Engineering a nanobody against a DUF4279 domain-containing protein

The target was a DUF4279 domain-containing protein from Verrucomicrobiaceae, or possibly one domain of it.

Target sequence: MPTHTAYIYFGIQGDFDPYEFANRIKLSPDECVAKRANNPDHQIPKASLLRYAQVETFSDLIDIYELAERSIDILEPHLDSLISAIRDYDADPIFQVVLYYPVSEDISTPAFGFSKRVVSIIASTGASIDIDTYRL

Starting nanobody, numbered sequentially rather than by an antibody scheme: QVKLEESGGGLVQAGRSLRLSCAASEHFFGLDLMGWFRQAPGKERESVAVILISSGSASYADSVKGRFTISRDNAKKTLYLQMNSLKPEDTAVYYCAAFPPDKHGEPSWGQGTQVTVSS

Backbone model:
């Protein structure tokens, strides 16, 4: 049986130079892609994209509470500059949760939720929360 | 929707190795998870190995851990499965799959490549 796969990141998108955005907050993004990169595929992406504080787990037991805490621990030292950059660049922030799990009678349902601390920090950024689940 | 084409299957003796390839019609940008799945005669399709495109982190079924390695080459738009120390129980049709980040998007599947491991 395959293990569960889950990851979380703080996503930023918008119509701005993503390298300037990243330089503002002094945190290395896990992914940084400019809107319409100059090549045959410049129609993708339609907006600049960044991923921050990406955390991953491959486990028989997935605990989204714990995974979210780890992501927020990475963001928190940079929170003021992140909020300022989101405002100044009119960016669209998203707290993304992605879960791939096998459907099996022998596998426990993942622990799913966010602490008060996590919710408060997400709210302070203006981010929406998006949750994608996939069966393997 | 990305099109996927598997190759590298065949008939091989137990203990030998094969390398499967999965050519994608588009670069992996915009894909999230890719993987290899297999279906043996009379059995349900099962996950063999998966890889997160952004990080390169991978996970394996217990039955193949330590013997199989998933990898990717973004420039060649190709996903690989290195299968070492093959066993008759590994006999199956192997499929490549790609999962988009949109939870309402459907996975893309290849047509499959047959791997047969004889004693």
């Amino acid at each position: 049986m395959p293990t569960h796969t889950a990851y979380i990141y703080f996503g930023i998108q918008g119509d701005f130079d993503p390298y300037e955005f990243a330089n503002r907050i002094k945190l290395s993004p896990d992914e940084c892609v400019a809107k319409r990169a100059n090549n045959p595929d410049h129609q993708i992406p339609k907006a600049s994209l960044l991923r921050y504080a990406q955390v991953e787990t491959f486990s028989d037991l997935i605990d989204i509470y714990e995974l979210a805490e780890r992501s927020i621990d990475i963001l928190e030292p940079h929170l003021d500059s992140l909020i300022s950059a989101i405002r100044d660049y009119d960016a669209d922030p998203i707290f993304q949760v992605v879960l791939y799990y096998p459907v099996s009678e022998d596998i426990s349902t993942p622990a799913f939720g966010f602490s008060k601390r996590v919710v408060s920090i997400i709210a302070s950024t203006g981010a929406s929360i998006d949750i994608d689940t996939y069966r393997l | 929707q990305v099109k996927l084409e598997e190759s590298g299957g065949g008939l091989v003796q137990a203990g030998r190795s094969l390398r499967l390839s999965c050519a994608a019609s588009e670069h992996f940008f915009g894909l999230d998870l890719m993987g290899w799945f297999r279906q043996a005669p009379g059995k349900e399709r099962e996950s063999v190995a998966v890889i997160l495109i952004s990080s390169g982190s991978a996970s394996y079924a217990d039955s193949v851990k330590g013997r199989f390695t998933i990898s990717r080459d973004n420039a060649k738009k190709t996903l690989y499965l290195q299968m070492n120390s093959l066993k008759p129980e590994d006999t199956a049709v192997y499929y490549c799959a790609a999962f988009p980040p949109d939870k309402h998007g459907e996975p893309s599947w290849g047509q499959g490549t047959q791997v047969t491991v004889s004693s």

Nothing was measured in the laboratory; every structure and every effect on binding is a computed prediction.

The first mutant, Ser55Thr/Ser59Lys/Phe99Tyr, ranked worse than its parent, the starting nanobody. In the parent's CDR2, Ser55 hydrogen-bonded to target Glu56 and Ser59 lay against target Phe58, while Phe99 in CDR3 packed against target Tyr100 and Leu136. The mutant could not be placed reliably on the target, so the cost could not be traced to any one of the larger side chains.

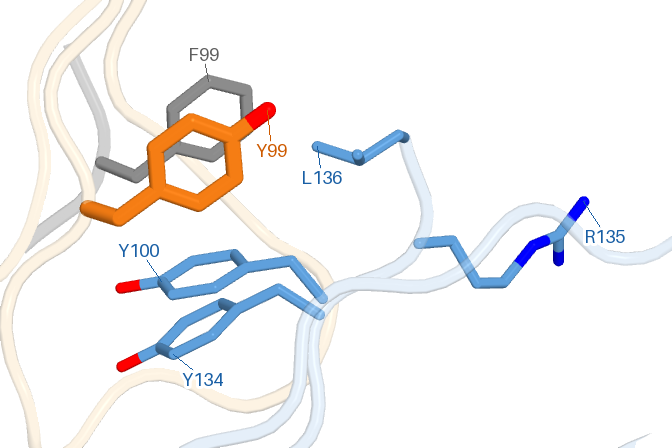
Phe99Tyr beside target Tyr100 and Leu136, with the old side chain gray, the new one orange and target residues blue. The close-ups each come from a single predicted structure, whose polar contacts are dashed; some don't hold up in repeat predictions, and the text doesn't count them.

Asp32Glu/Ser57Ile/Lys103Arg underperformed in silico. Asp32 in CDR1 had formed a salt bridge with target Arg51 and hydrogen bonds to target Tyr7 and Tyr100. Binder Ser57 had bonded to target Glu56, and binder Lys103 had rested on target Asp132 and Tyr134. The edits preserved both charges but changed their reach and removed a hydroxyl. No dependable complex emerged to show which mattered.

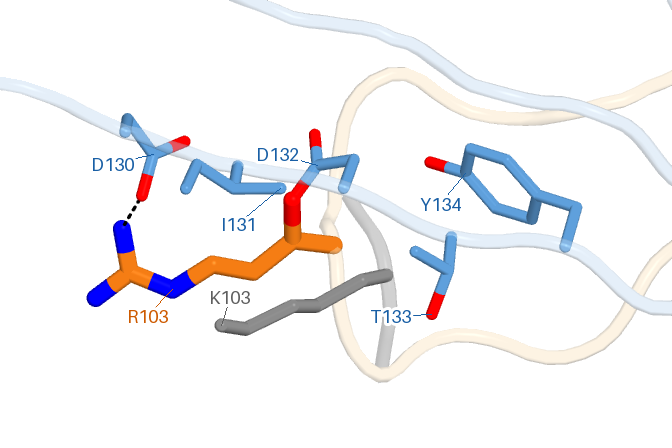
Lys103Arg near target Asp130, Asp132 and Tyr134.

Ser54Arg, in CDR2, ranked about level with the parent and was not kept. A hydrogen bond to target Gln54 gave way to a salt bridge with target Glu31. However, the arginine also approached the positive target Arg51, and binder Ser57 lost its bond to target Glu56, so gains and losses plausibly cancelled.

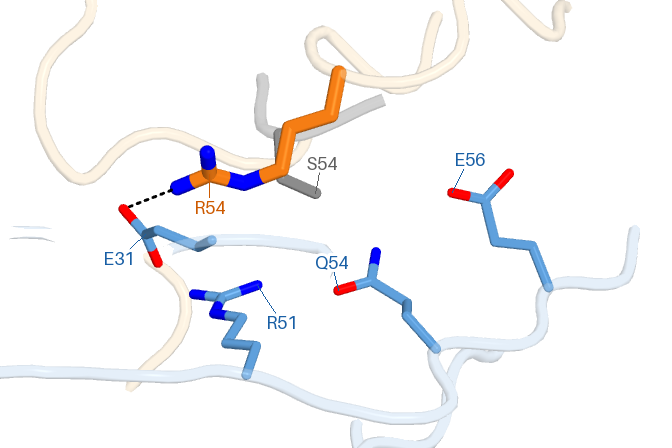
Ser54Arg among target Glu31, Arg51 and Gln54.

Asp32Arg was predicted to bind more weakly. Its placement was uncertain, but the old contacts suggested a reason: the edit put a positive charge where an acid had paired with target Arg51, probably turning attraction into repulsion.

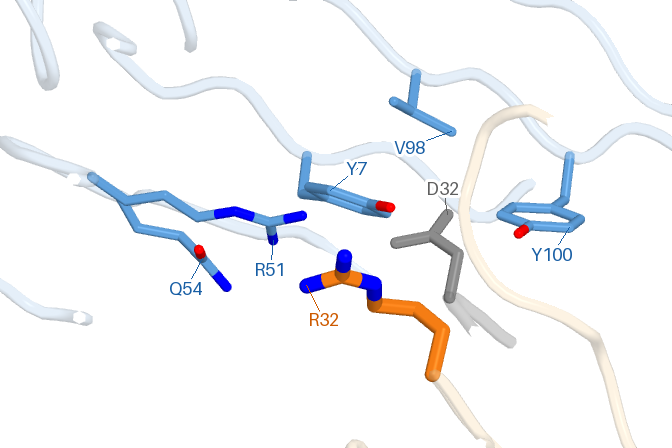
Asp32Arg with target Tyr7, Arg51 and Tyr100.

Phe29Pro/Leu52Asn/Ala58Leu was computed to be unfavorable. Binder Phe29 had packed against target Ile44, and binder Leu52 against target Thr5, Tyr7, Glu56 and Phe58, whereas binder Ala58 only grazed that last ring. Giving up hydrophobic packing in both CDR1 and CDR2 was a plausible cost, although no trustworthy structure supported this.

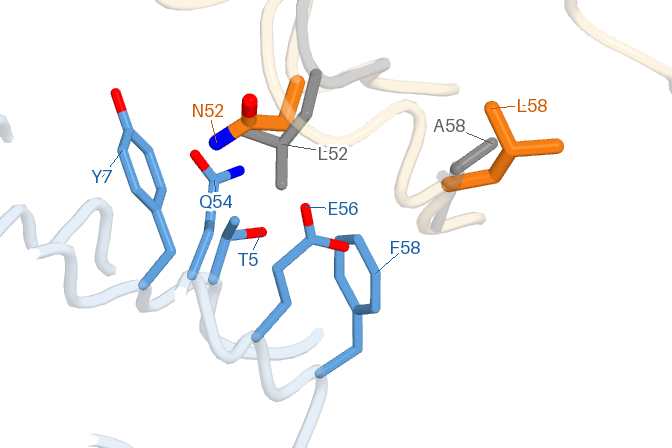
Leu52Asn and Ala58Leu, overlaid on the parent's pose, near target Thr5, Tyr7 and Phe58.

With Ser55His, the nanobody ranked worse. The serine had hydrogen-bonded to target Glu56, and a bulky imidazole may not fit where a small hydroxyl did. The mutant's own contacts could not be established.

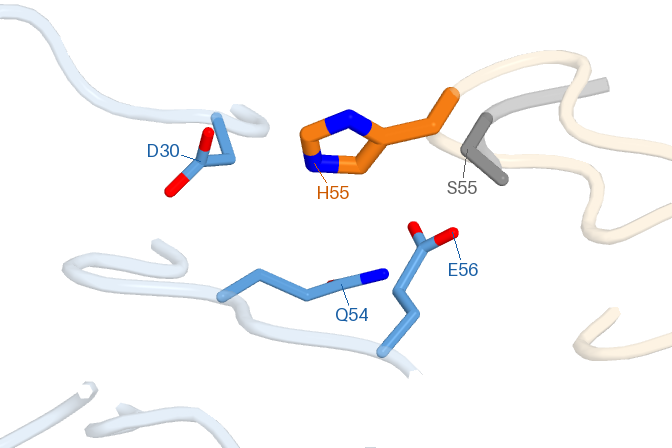
Ser55His near target Asp30, Gln54 and Glu56.

His27Tyr/Ser57Tyr/Asp102Met was predicted to bind worse. In the parent, His27 had no stable contact, Ser57 met target Glu56 and Phe58, and Asp102 made a backbone hydrogen bond to target Tyr134. Tyrosine might have crowded the serine's site, but without a reliable complex this remained a guess.

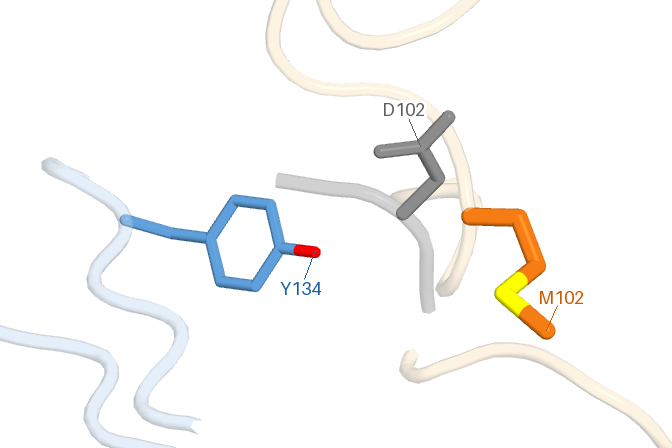
Asp102Met, overlaid on the parent's pose, beside target Tyr134.

Phe29Tyr/Asp32Glu/Ser57Thr underperformed in silico. Each edit conservatively enlarged a contacting residue: Phe29 lay on target Ile44, Asp32 paired with target Arg51, and Ser57 bonded to target Glu56. Even so, the mutant found no convincing position on the target, leaving the cause unresolved.

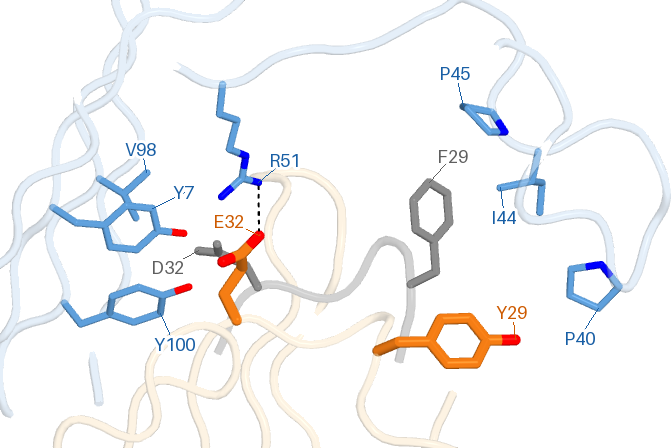
Asp32Glu and Phe29Tyr with target Tyr7, Ile44, Pro45 and Arg51.

Asp32Glu/Ser54Val/Ser57Gly ranked better and became the parent. Binder Glu32 retained the salt bridge to target Arg51 and the contacts with target Tyr7, but not the bond to target Tyr100. Binder Val54 traded a hydrogen bond to target Gln54 for packing against target Asp30, Glu31 and Arg51, while Gly57 kept only glancing contact with target Glu56 and Phe58. Charged side chains have carbon stems on which a valine can rest, which may have helped. No edit was isolated, however, and Asp32Glu had also appeared in two poorer mutants.

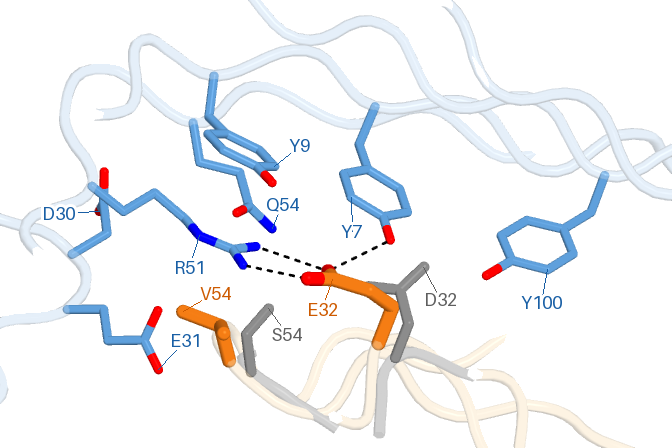
Asp32Glu and Ser54Val with target Tyr7, Asp30, Glu31 and Arg51.

Pro100Phe, in CDR3, was predicted to bind more tightly and was carried forward. The proline had offered a backbone hydrogen bond to target Tyr134, whereas the phenylalanine packed against target Tyr100 and Tyr134. Contact among aromatic rings apparently outweighed the losses, which included binder Pro101's backbone bond to target Tyr134 and binder Val54's contact with target Asp30.

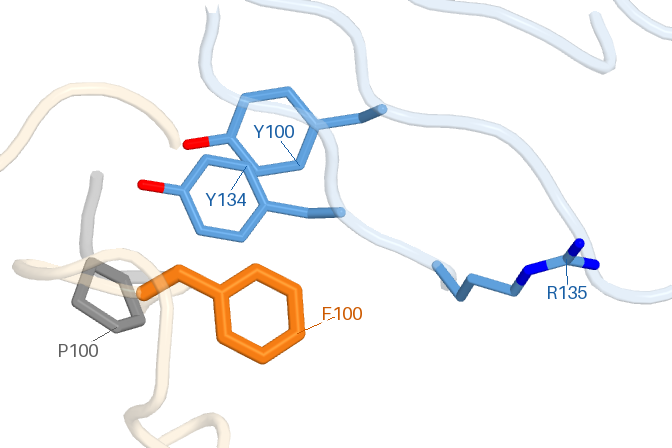
Pro100Phe near target Tyr100 and Tyr134, with the old binder overlaid on the new pose.

Gly105Arg ranked far worse than this new parent. Neither residue at this CDR3 position made lasting contact with the target, yet binder Phe100 lost its packing against both target tyrosines, while binder Pro101 regained its backbone bond. Glycine permits backbone angles that other residues resist, so the edit may have acted indirectly by reshaping the loop.

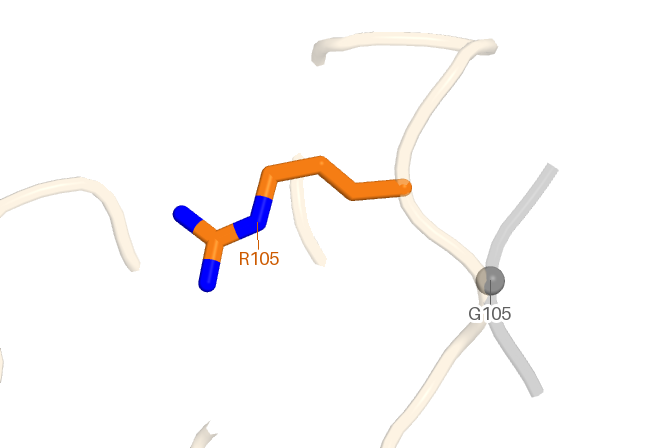
Gly105Arg, with no target residue close enough to be drawn.

For Phe29Pro/Pro101Glu/Gly105Arg, the computed effect was unfavorable. In the parent, Phe29 nestled among target Asn38, Ile44, Pro45 and Leu49, and proline kept none of those contacts. Binder Phe100 again lost its aromatic packing. New hydrogen bonds from binder Glu101 to target Tyr9 and, through the backbone, to target Tyr134 apparently did not compensate.

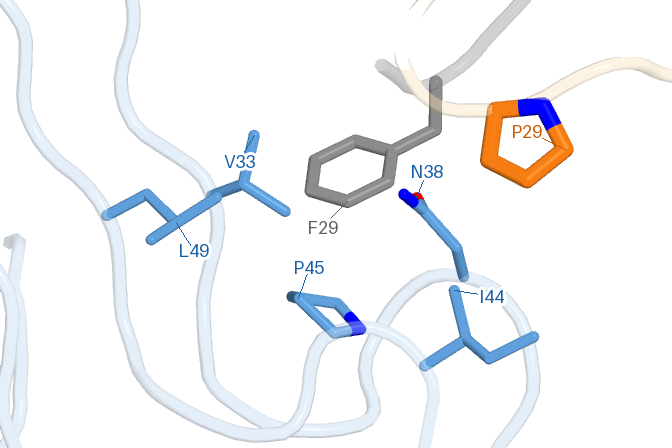
Phe29Pro near target Asn38, Ile44, Pro45 and Leu49.

Pro101Glu alone left the ranking essentially unchanged and was not adopted. The proline had no consistent contact, and the glutamate merely brushed target Tyr9 and Tyr134. Binder Phe100 came off its tyrosines and binder Val50 off target Phe58, but binder Phe37, Val54 and Phe99 gained packing against target Leu136, Asp30 and Tyr134, respectively. The exchange appeared roughly even.

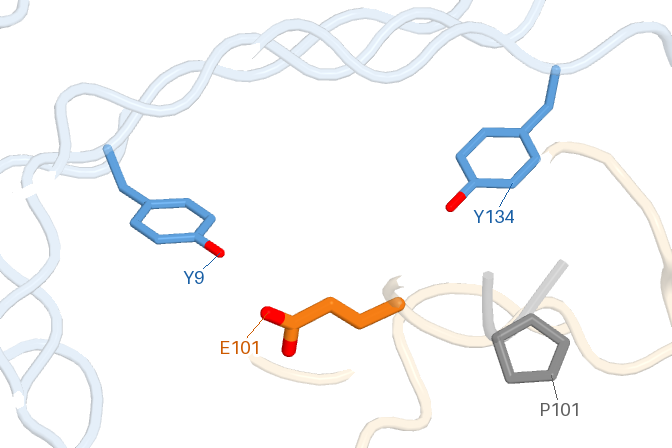
Pro101Glu beside target Tyr9 and Tyr134.

Asp102Phe was predicted to bind more weakly. The aspartate had no steady partner in this parent, while the phenylalanine packed against target Ile94 and made a backbone hydrogen bond to target Asp132. But the nanobody shifted, losing Phe100's aromatic packing and a salt bridge from its Lys103 to target Asp132. The contacts gained here and elsewhere seemed worth less than those displaced.

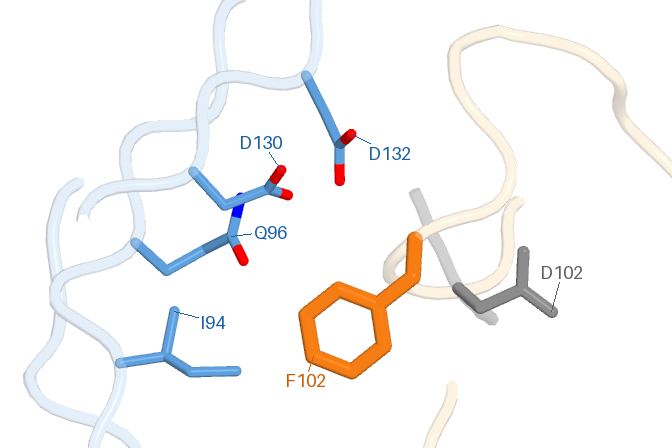
Asp102Phe near target Ile94 and Asp132, with the old binder overlaid on the new pose.

Leu33Ile/Phe99Leu/Asp102Asn underperformed in silico. Binder Ile33 kept the contact with target Tyr100 and added target Tyr7, but binder Leu99 scarcely reached target Tyr100 and Leu136, where phenylalanine had packed. Asn102 only skimmed the target, and binder Lys103 again lost its salt bridge. The missing ring or the missing bridge could each have contributed.

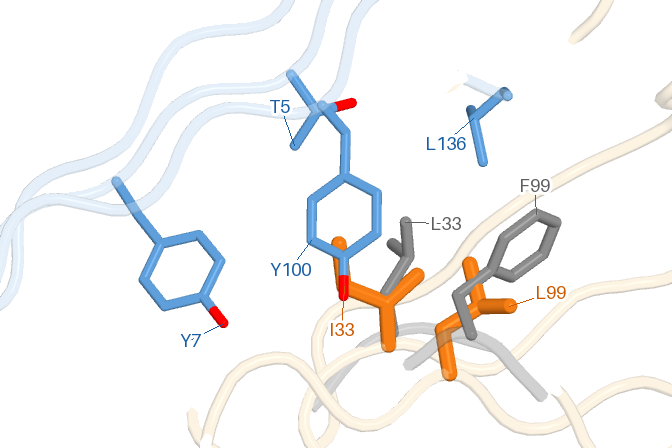
Leu33Ile and Phe99Leu with target Tyr7, Tyr100 and Leu136.

His27Leu/Glu32Gly/Pro101Glu outperformed the parent in silico and replaced it. Binder Leu27 packed against target Asn38, whereas histidine had hardly touched the target. Binder Gly32 gave up the hydrogen bond to target Tyr7 and the salt bridge to target Arg51. Binder Glu101 took over both, also packing against target Tyr7 and Tyr9 and making a backbone bond to target Tyr134. Binder Phe100 exchanged its packing against target Tyr100 for a backbone bond. Since Pro101Glu alone had been neutral, removing the CDR1 acid may have opened the site to the CDR3 acid, although Leu27's share could not be separated.

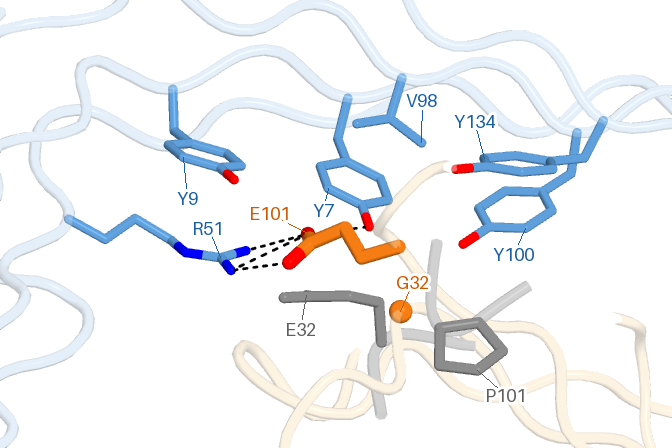
Pro101Glu and Glu32Gly near target Tyr7, Tyr9 and Arg51, with the old binder overlaid on the new pose.

Gly32Leu/Leu52Val/Ser59Met was predicted to bind far worse. In the parent, Gly32 lay lightly against target Tyr7 and Tyr100, Leu52 packed against target Tyr7, Glu56 and Phe58, and Ser59 also met target Phe58. Leucine at position 32 might have crowded binder Glu101, and valine might have fallen short of Leu52's partners, but no credible complex was available to check either idea.

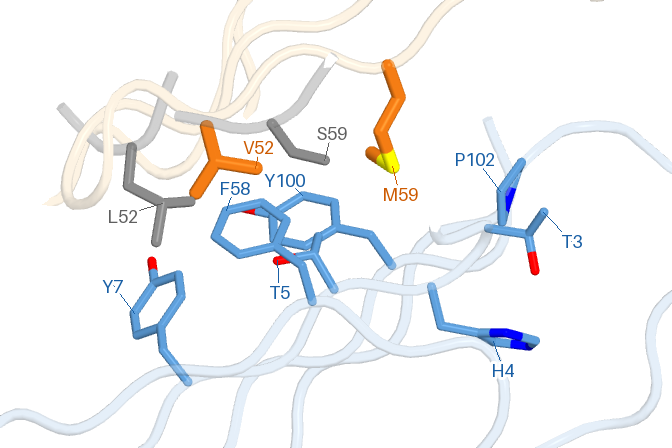
Leu52Val and Ser59Met near target Thr5, Tyr7 and Phe58.

The best design overall was therefore His27Leu/Asp32Gly/Ser54Val/Ser57Gly/Pro100Phe/Pro101Glu. It ranked far better than the starting nanobody, and its interface was predicted with moderate confidence.

Final sequence: QVKLEESGGGLVQAGRSLRLSCAASELFFGLGLMGWFRQAPGKERESVAVILIVSGGASYADSVKGRFTISRDNAKKTLYLQMNSLKPEDTAVYYCAAFFEDKHGEPSWGQGTQVTVSS

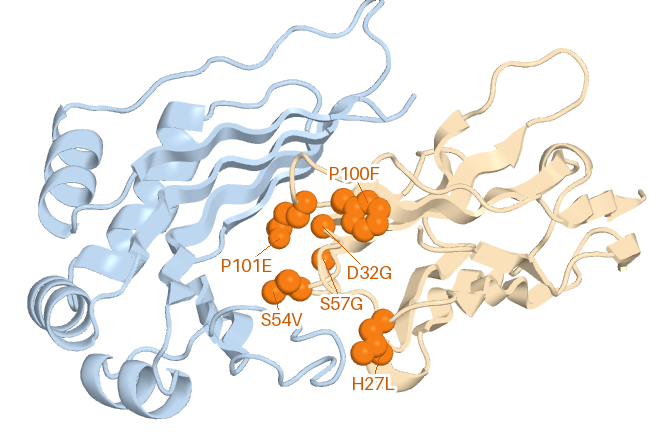
The final complex, with the target pale blue, the binder pale orange and side chains that differ from the start as orange spheres.

Against this target, the predictions favored an acid placed beside target Arg51 and Tyr7. Binder position 32 could supply it, but the best design used Glu101 with glycine at 32. CDR3 did best with phenylalanines at 99 and 100, near target Tyr100, Tyr134 and Leu136. The gain from binder Phe100 was isolated by a single edit, although its packing varied with context. In the final model, binder Glu101 and Asp102 made backbone bonds to target Tyr134, and binder Lys103 paired with target Asp130 and Asp132.

Elsewhere the predictions favored hydrophobic binder residues: Leu27 and Phe29 on the target loop bearing Asn38 and Ile44, Leu33 on target Thr5 and Tyr100, Leu52 on target Tyr7 and Phe58, and Val54 against target Asp30, Glu31 and Arg51. Binder Ser55, Gly57 and Ser59 stayed small beside target Glu56 and Phe58. Most of these preferences rested on combined edits. The clearest things to avoid, each computed to be unfavorable on its own, were arginine at binder position 32, histidine at 55, phenylalanine at 102 and, above all, arginine in place of Gly105.